# Fitting a nanobody to the helical face of a heavy-metal-associated domain

A surface rich in alanine gives a binder little to grip. That is the problem at this site on the heavy-metal-associated domain-containing protein from Candidatus Faeciplasma, where two helices present mostly small, nonpolar side chains, bordered by charged residues and loops.

Target sequence: MLFSPGKTETLCVEGMKCAHCKKSVENAAVGVKGVKKAEAELSGGVLTLTIDKDAPEAVLDEVVAAVNACGFKAHR

Starting nanobody: DVQLVESGGGLVQPGGSLRLSCAASESIAGIIFLAWYRQGPGEQRELVAVINDLSMTAYADSVKGRFTISRDNAKNMVYLLMSNLRPEDTAVYYCNRLGAPPWGQGTQVTVSS

Predicted complex (target, then binder):
Amino acid sequence: MLFSPGKTETLCVEGMKCAHCKKSVENAAVGVKGVKKAEAELSGGVLTLTIDKDAPEAVLDEVVAAVNACGFKAHR
Amino acid sequence: DVQLVESGGGLVQPGGSLRLSCAASESIAGIIFLAWYRQGPGEQRELVAVINDLSMTAYADSVKGRFTISRDNAKNMVYLLMSNLRPEDTAVYYCNRLGAPPWGQGTQVTVSS
């Protein structure tokens, strides 16, 4: 993948019940510097992140905090 | 670029309380996530609290129930109310947009008897 050099990480997110929840979680995640893309799946409660290859490990903790501040329960 | 300046740190005894302030150079109303971090002696900087633009919050487990983050968009201020302080809360505290260096000077909080 020449144009997508980032790395993929996943998080568990509880409390996503509908399409609006999915969008809220995705918007929170991409608000964190170093996150290129976020895709939440309602059926499994999984948030898949595409993160810059040079992003620090703290980016995942920041995404967890951002999602939790929106009323969900995210964890690694 | 919004500049955020921390103040309100000091020396307090264990069990004491302190309120930190963070003054923004521009409106914070459009900033979705604002946060407090801290860095203790010889430690990595850690996220302490986050607040979103609807005033919903999340906290690190180590401070949950003792610290309260708030924001006042009309005054362009972010606050951290710290209660029941412990020696392990000793650190330089930083206010910033979530995940967005650069870091300011911070404000020193020292909890010691």

All structures and binding outcomes here are computed predictions, with no experiment behind them. Numbering runs sequentially along each chain and follows no antibody scheme.

In the starting model, binder F33 in CDR1 rests against target A28, A66 and C70. The binder's CDR2 residues V50, N52, M56 and A58 cover target A65, N68, A69 and C70. Binder L98 in CDR3 meets target E62 and A66, and framework Y37 hydrogen-bonds to that same glutamate. Each mutant is built on the reference, the best design so far, and compared with it.

## 1. G99I

G99I, compared with the reference, is predicted to reduce affinity. Binder G99 in CDR3 only grazes target K33 and E62, and the mutant has no reliable pose. A branched side chain may crowd this spot or restrict the loop.

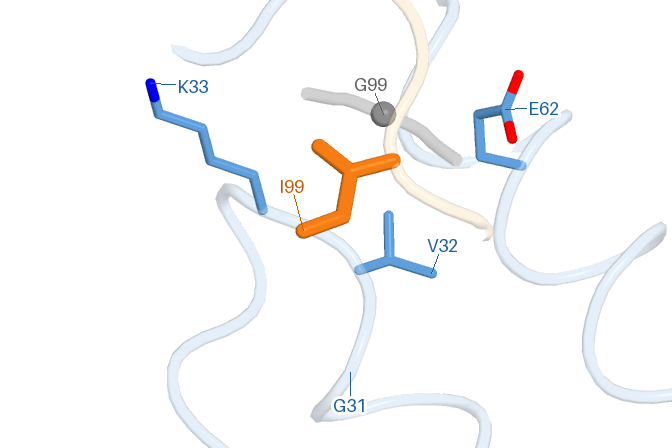
G99I is shown with the old residue in gray, the new in orange, and target G31, V32, K33 and E62 in blue. Each close-up shows one of several predicted models, with close polar atoms joined by dashes; the text follows the consensus of the predictions, so the two can differ.

## 2. F33L/G99E

With F33L/G99E, predicted binding goes down. No dependable pose emerges. Leucine removes the ring that covers target A28, A66 and C70, while glutamate could bring a like charge near target E62. Either might be responsible.

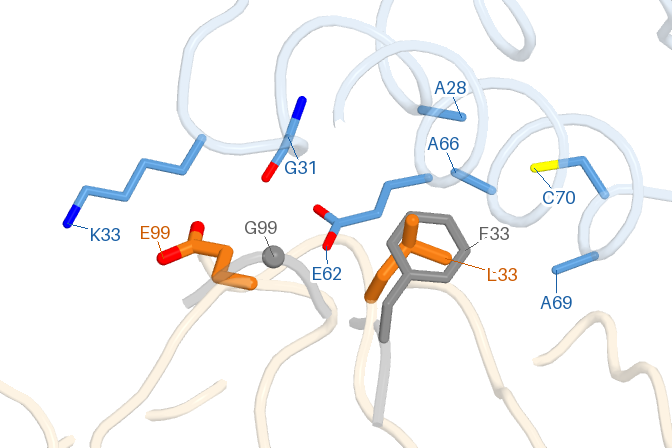
F33L/G99E is shown with target A28, K33, E62, A66 and C70.

## 3. G99R

When you put G99R into the binder, modelled affinity falls. Arginine looks like a natural partner for target E62, but the complex cannot be placed with confidence. Complementary charge alone is apparently insufficient here.

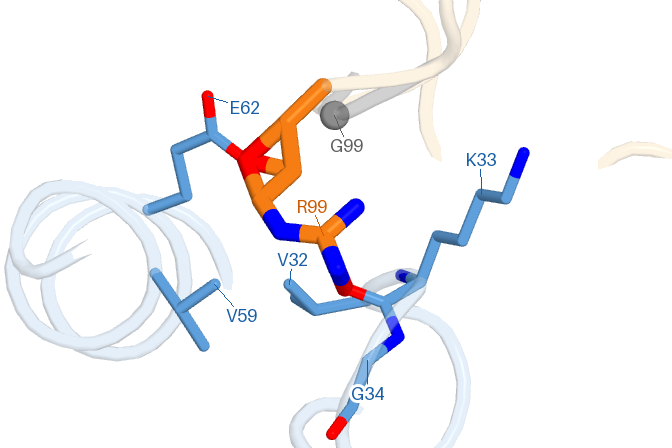
G99R appears beside target V32, K33, V59 and E62.

## 4. F33D/T57S/G99M

F33D/T57S/G99M is predicted to bind more weakly than the reference, and its pose is uncertain. Aspartate would put a charge against the target's nonpolar A28, A66 and C70, where shedding water is costly. Binder T57 only brushes target N68 and A69, but neither its mutation nor G99M can be excluded as a cause.

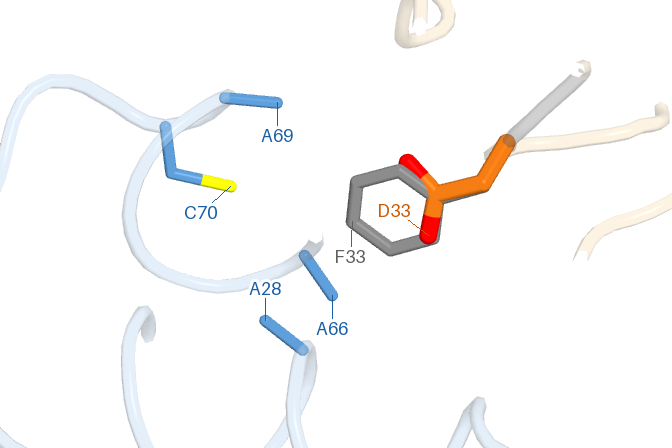
F33D, laid onto the reference pose, is shown with target A28, A66, A69 and C70.

## 5. V50I/L98F

With V50I/L98F, computed binding drops. In the reference, binder V50 sits against target A65, and binder L98 against target E62 and A66. Both mutations enlarge side chains already in contact, so crowding is plausible, though there is no trustworthy pose to check.

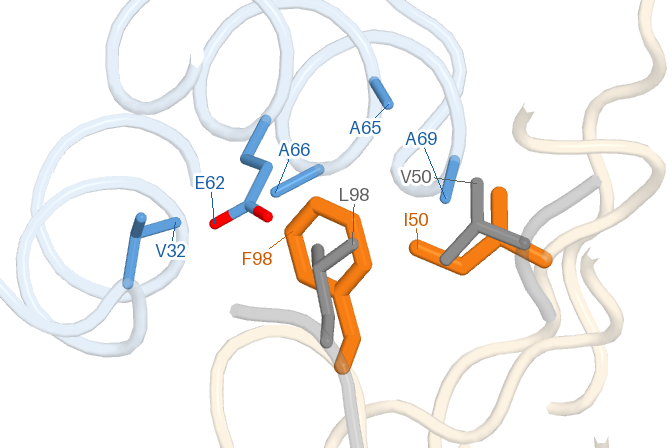
V50I/L98F is shown with target V32, E62, A65 and A66.

## 6. F33H/L98V/G99A

Put F33H/L98V/G99A into the binder and predicted affinity falls. Histidine is more polar than phenylalanine and valine is shorter than leucine, so both contacts with target A66 could suffer. The pose is unresolved, and the three effects cannot be separated.

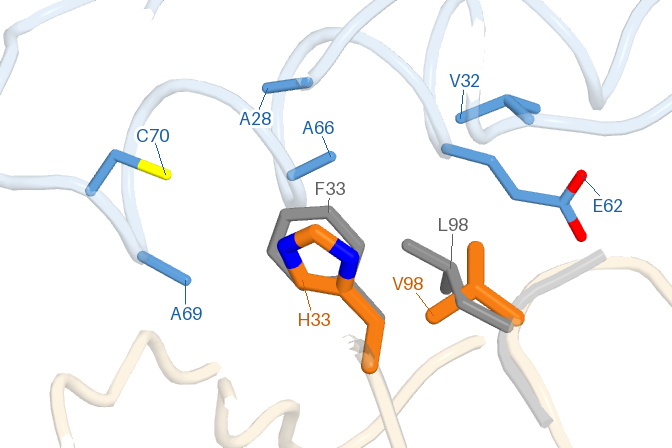
F33H and L98V are overlaid on the reference pose near target A28, E62, A66 and C70.

## 7. F33I/N52V/M56K

F33I/N52V/M56K is predicted to roughly preserve affinity. Binder I33 touches target G31 in place of the patch under the old ring. Binder V52 trades a hydrogen bond to the target A69 backbone for packing against A69 and C70, while binder K56 keeps only C70.

Elsewhere, binder L98 leaves target A66 but gains target V32 and a backbone hydrogen bond with target K33. The binder's G99 backbone bonds to target E62, and binder A58 loses target N68. Gains and losses seem to cancel, and the starting design remains the reference.

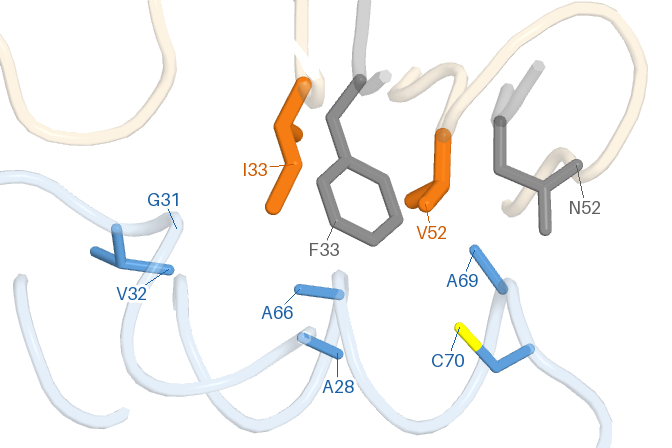
F33I and N52V are shown with target A28, G31, A66, A69 and C70.

## 8. I32K/A58W

With I32K/A58W, predicted binding goes up. Where binder A58 meets target N68 and A69, the tryptophan lies against A65 and A69. A broad indole plausibly suits this stretch because alanines let it approach the helix closely. Binder K32 just reaches target N27, whereas isoleucine has no steady contact. The contacts point toward W58, but neither mutation is tested alone. Both enter the reference.

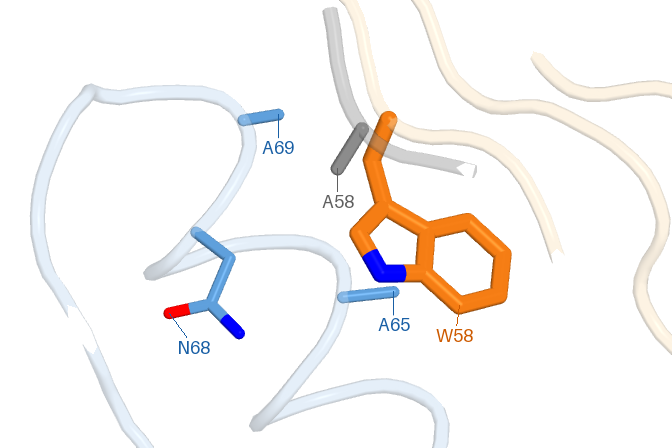
A58W is shown with target A65, N68 and A69.

## 9. N52Y

When you put N52Y into the binder, expected affinity falls sharply. The mutation removes the amide that hydrogen-bonds to the backbone of target A69, and no convincing pose remains. Tyrosine is probably too large for a position so near the helix.

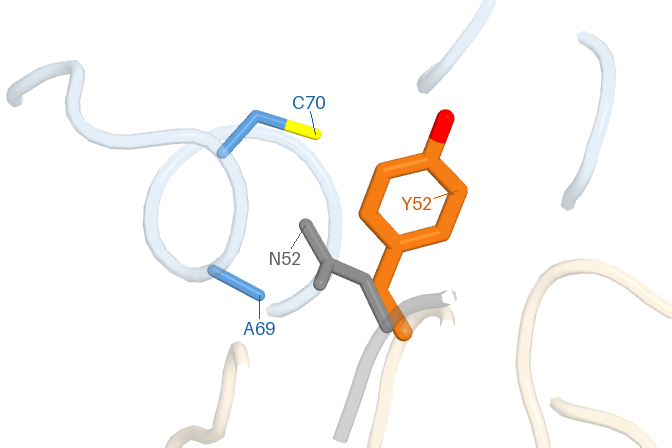
N52Y appears beside target A69 and C70.

## 10. K32I/S55G/G99A

K32I/S55G/G99A, compared with the reference, is predicted to reduce affinity. Binder K32 and G99 make only glancing contacts and S55 has no steady one, so the contacts explain little, and the mutant's pose is uncertain. Adding one glycine and removing another may alter the loops' preferred shapes.

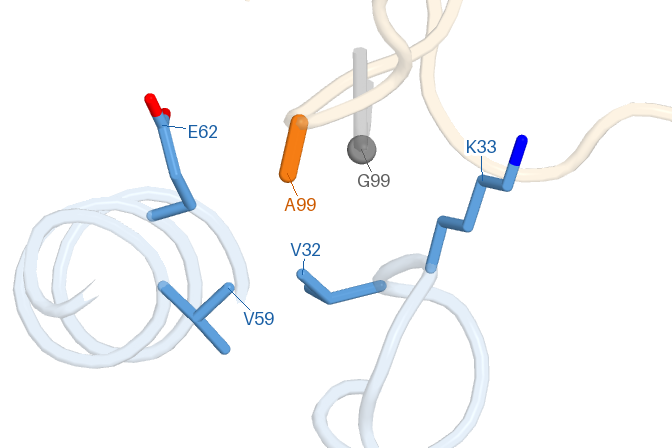
G99A is shown with target V32, K33, V59 and E62.

## 11. T57A/G99Q/A100W

With T57A/G99Q/A100W, modelled binding improves. Binder Q99 lies against target E62 and hydrogen-bonds to it through both backbone and side chain. Binder W100 reaches target K33, where alanine makes no steady contact. Binder L98 gains a backbone hydrogen bond with that lysine while losing target A66, and binder position 57 still only skims target A69.

Glycine is therefore replaceable at binder position 99. A neutral amide may suit the neighboring glutamate, or the tryptophan may compensate for losing glycine. All three mutations are carried forward.

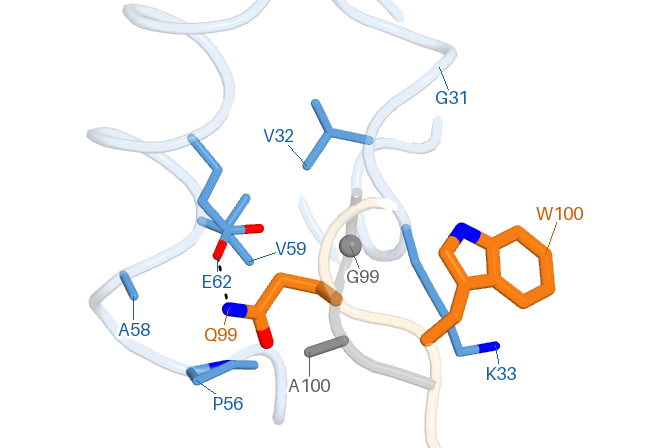
G99Q and A100W are shown with target V32, K33, P56, A58 and E62.

## 12. N52Q

Put N52Q into the binder and predicted affinity falls steeply. In this reference, binder N52 only lightly touches target A69 and C70, whereas glutamine packs against A69. The contacts do not explain the loss, though the extra methylene may be hard to accommodate.

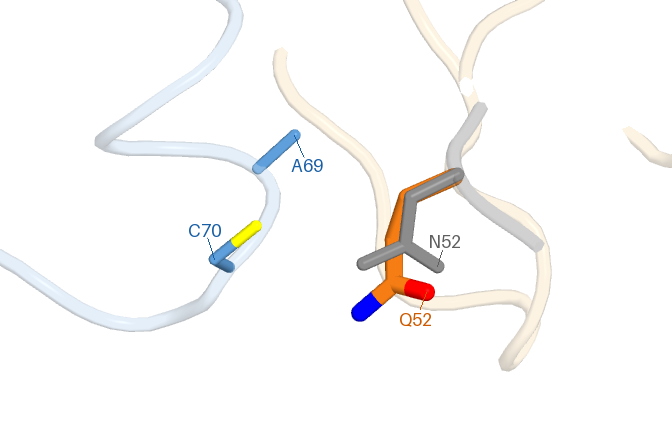
N52Q is shown with target A69 and C70.

## 13. L98F

L98F is predicted to bind far more weakly than the reference. The ring keeps target V32 and adds E62, but the backbone hydrogen bond with target K33 disappears. Binder F33 also loses target C70, and framework Y37 and L47 lose their packing against target E62. New contacts from binder W58, Q99 and W100 do not compensate. The larger side chain seems to shift how the whole binder sits.

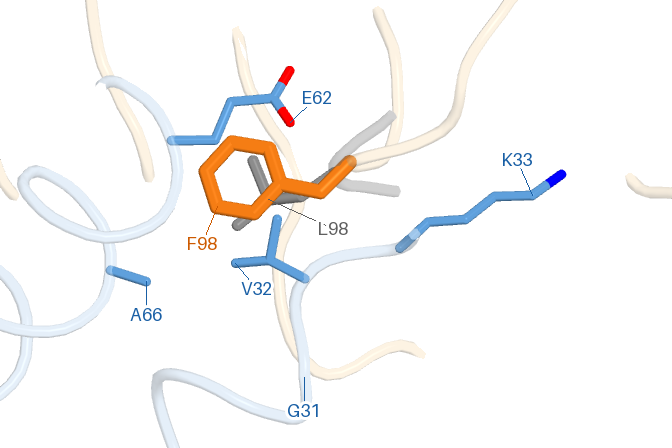
L98F appears among target G31, V32, K33, E62 and A66.

## 14. P101G

With P101G, predicted binding goes up greatly. Glycine gives up the proline's contact with target K33, and binder Q99 loses its side-chain hydrogen bond and packing with target E62. In return, binder L98 gains target E62 and A66, and binder M56 gains target A69. Releasing proline's backbone constraint may let CDR3 settle and seat these nonpolar side chains better. This mutant becomes the reference.

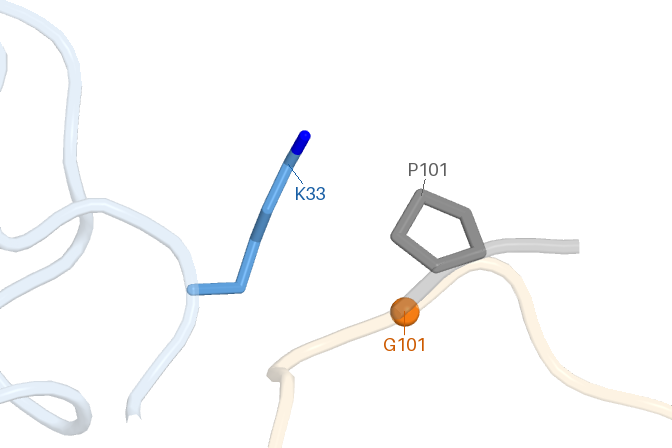
P101G is shown beside target K33.

## 15. K32R/M56Y/A57R

When you put K32R/M56Y/A57R into the binder, computed affinity falls sharply. Binder R32 gains a hydrogen bond to the target N27 backbone, but binder Y56 keeps only target C70, and binder R57 scarcely reaches target A69. Binder F33 also loses target G31, and binder L98 its backbone bond with target K33. The new peripheral bond apparently cannot offset a disturbed center.

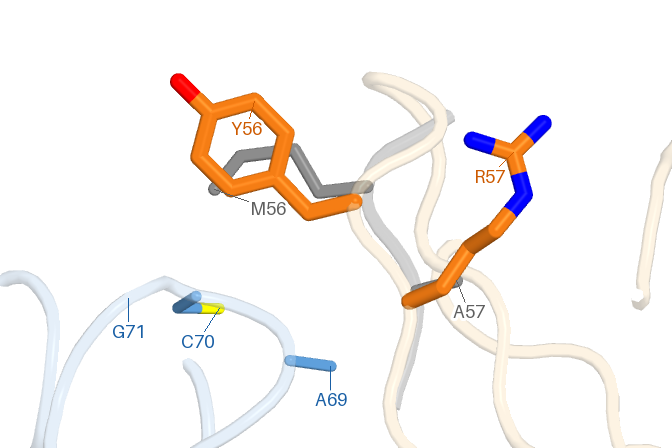
M56Y and A57R are shown with target A69, C70 and G71.

## 16. F33V

F33V, compared with the reference, is predicted to reduce affinity greatly. The phenylalanine spans target A28, G31, A66 and C70, bridging both helices. Valine is probably too short to do so, and no reliable pose results. Isoleucine is tolerated here in mutant 7, but with other mutations and rearranged contacts.

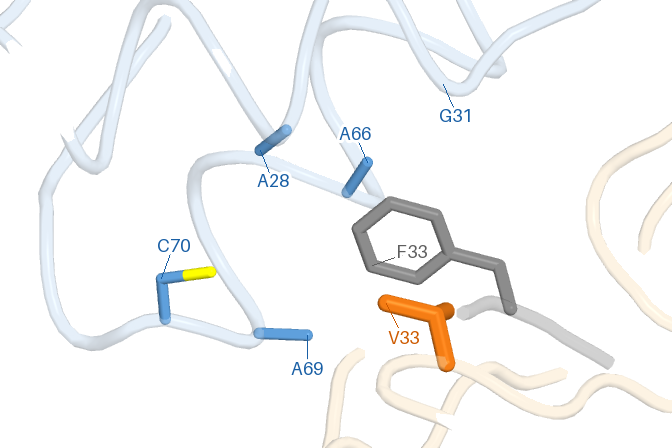
F33V is shown with target A28, G31, A66 and C70.

## 17. K32R/N52Q/L98R

With K32R/N52Q/L98R, expected binding drops a long way, and the pose is undetermined. Arginine would bring charge to where binder L98 meets target V32 and A66, albeit near E62. N52Q is already very costly alone, however, so neither arginine can be assigned the loss.

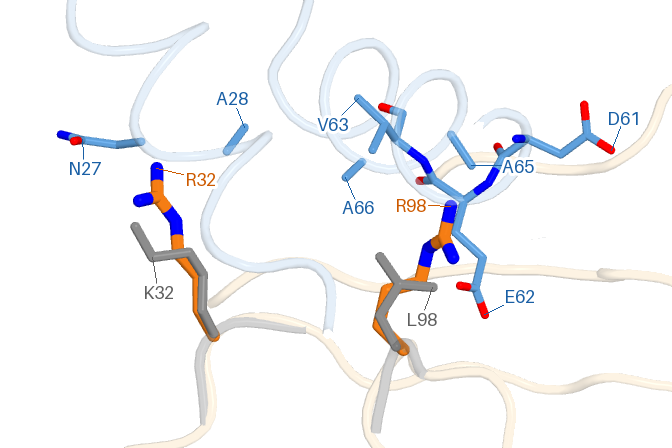
L98R and K32R are laid onto the reference pose near target N27, A28, E62 and A66.

## 18. A57L

Put A57L into the binder and predicted affinity falls heavily. The alanine grazes target A69, and leucine merely grazes N68 as well. These contacts do not account for the result, and an effect on the shape of CDR2 is only a guess.

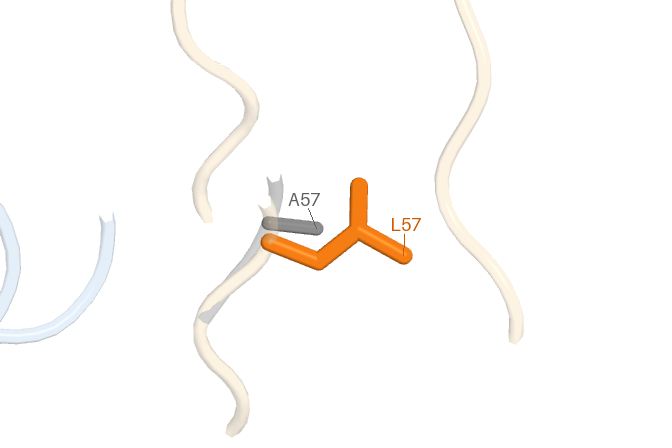
A57L is shown with no target residue close enough to draw.

## 19. N52I/L98F/Q99P

N52I/L98F/Q99P is predicted to bind far more weakly than the reference, with no credible pose. L98F is already unfavorable alone in an earlier design. Proline replaces the glutamine lying against target K33 and constrains the binder's backbone, while isoleucine adds branching near target A69 and C70. Their separate costs are unknown.

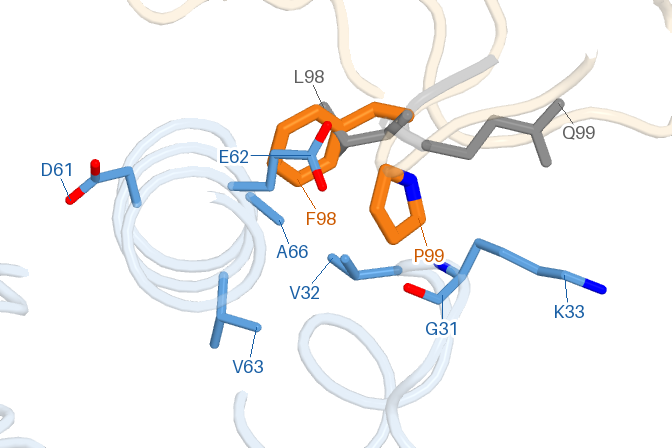
L98F and Q99P are overlaid on the reference pose near target V32, K33, E62 and A66.

## What this target wants from a binder

The best design is mutant 14, which carries I32K/T57A/A58W/G99Q/A100W/P101G. It has a confidently modelled interface and is predicted to bind far better than the start.

Final sequence: DVQLVESGGGLVQPGGSLRLSCAASESIAGIKFLAWYRQGPGEQRELVAVINDLSMAWYADSVKGRFTISRDNAKNMVYLLMSNLRPEDTAVYYCNRLQWGPWGQGTQVTVSS

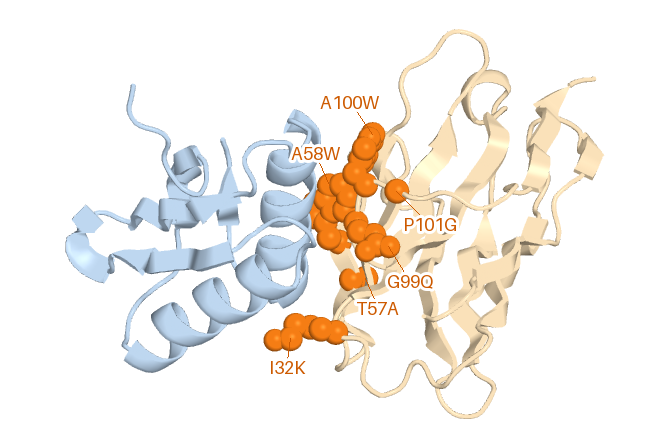
The final complex is shown with the target in pale blue, the binder in pale orange, and side chains that differ from the start as orange spheres.

The predictions favor broad nonpolar side chains over the target's small helical residues. Binder F33 bridges the helices, W58 covers target A65, N68 and A69, and flexible M56 lies over target A69 and C70. At binder position 98 they favor leucine, which fits against target V32, E62 and A66 while its backbone bonds to target K33. Framework Y37 and L47, never varied, flank target E62, with the tyrosine supplying a hydrogen bond.

Further along CDR3, the favored combination places Q99 against target K33 and W100 against target P56 and A58, followed by glycine at 101. That glycine is the only gain traced to a single mutation, although it makes no steady contact itself.

In the binder, the predictions argue for keeping asparagine at 52 and a small residue at 57. They disfavor glutamine or tyrosine at 52, valine at 33, phenylalanine at 98, and isoleucine or arginine alone at 99. Above all, they favor added contacts that leave F33 and L98 well seated on the target.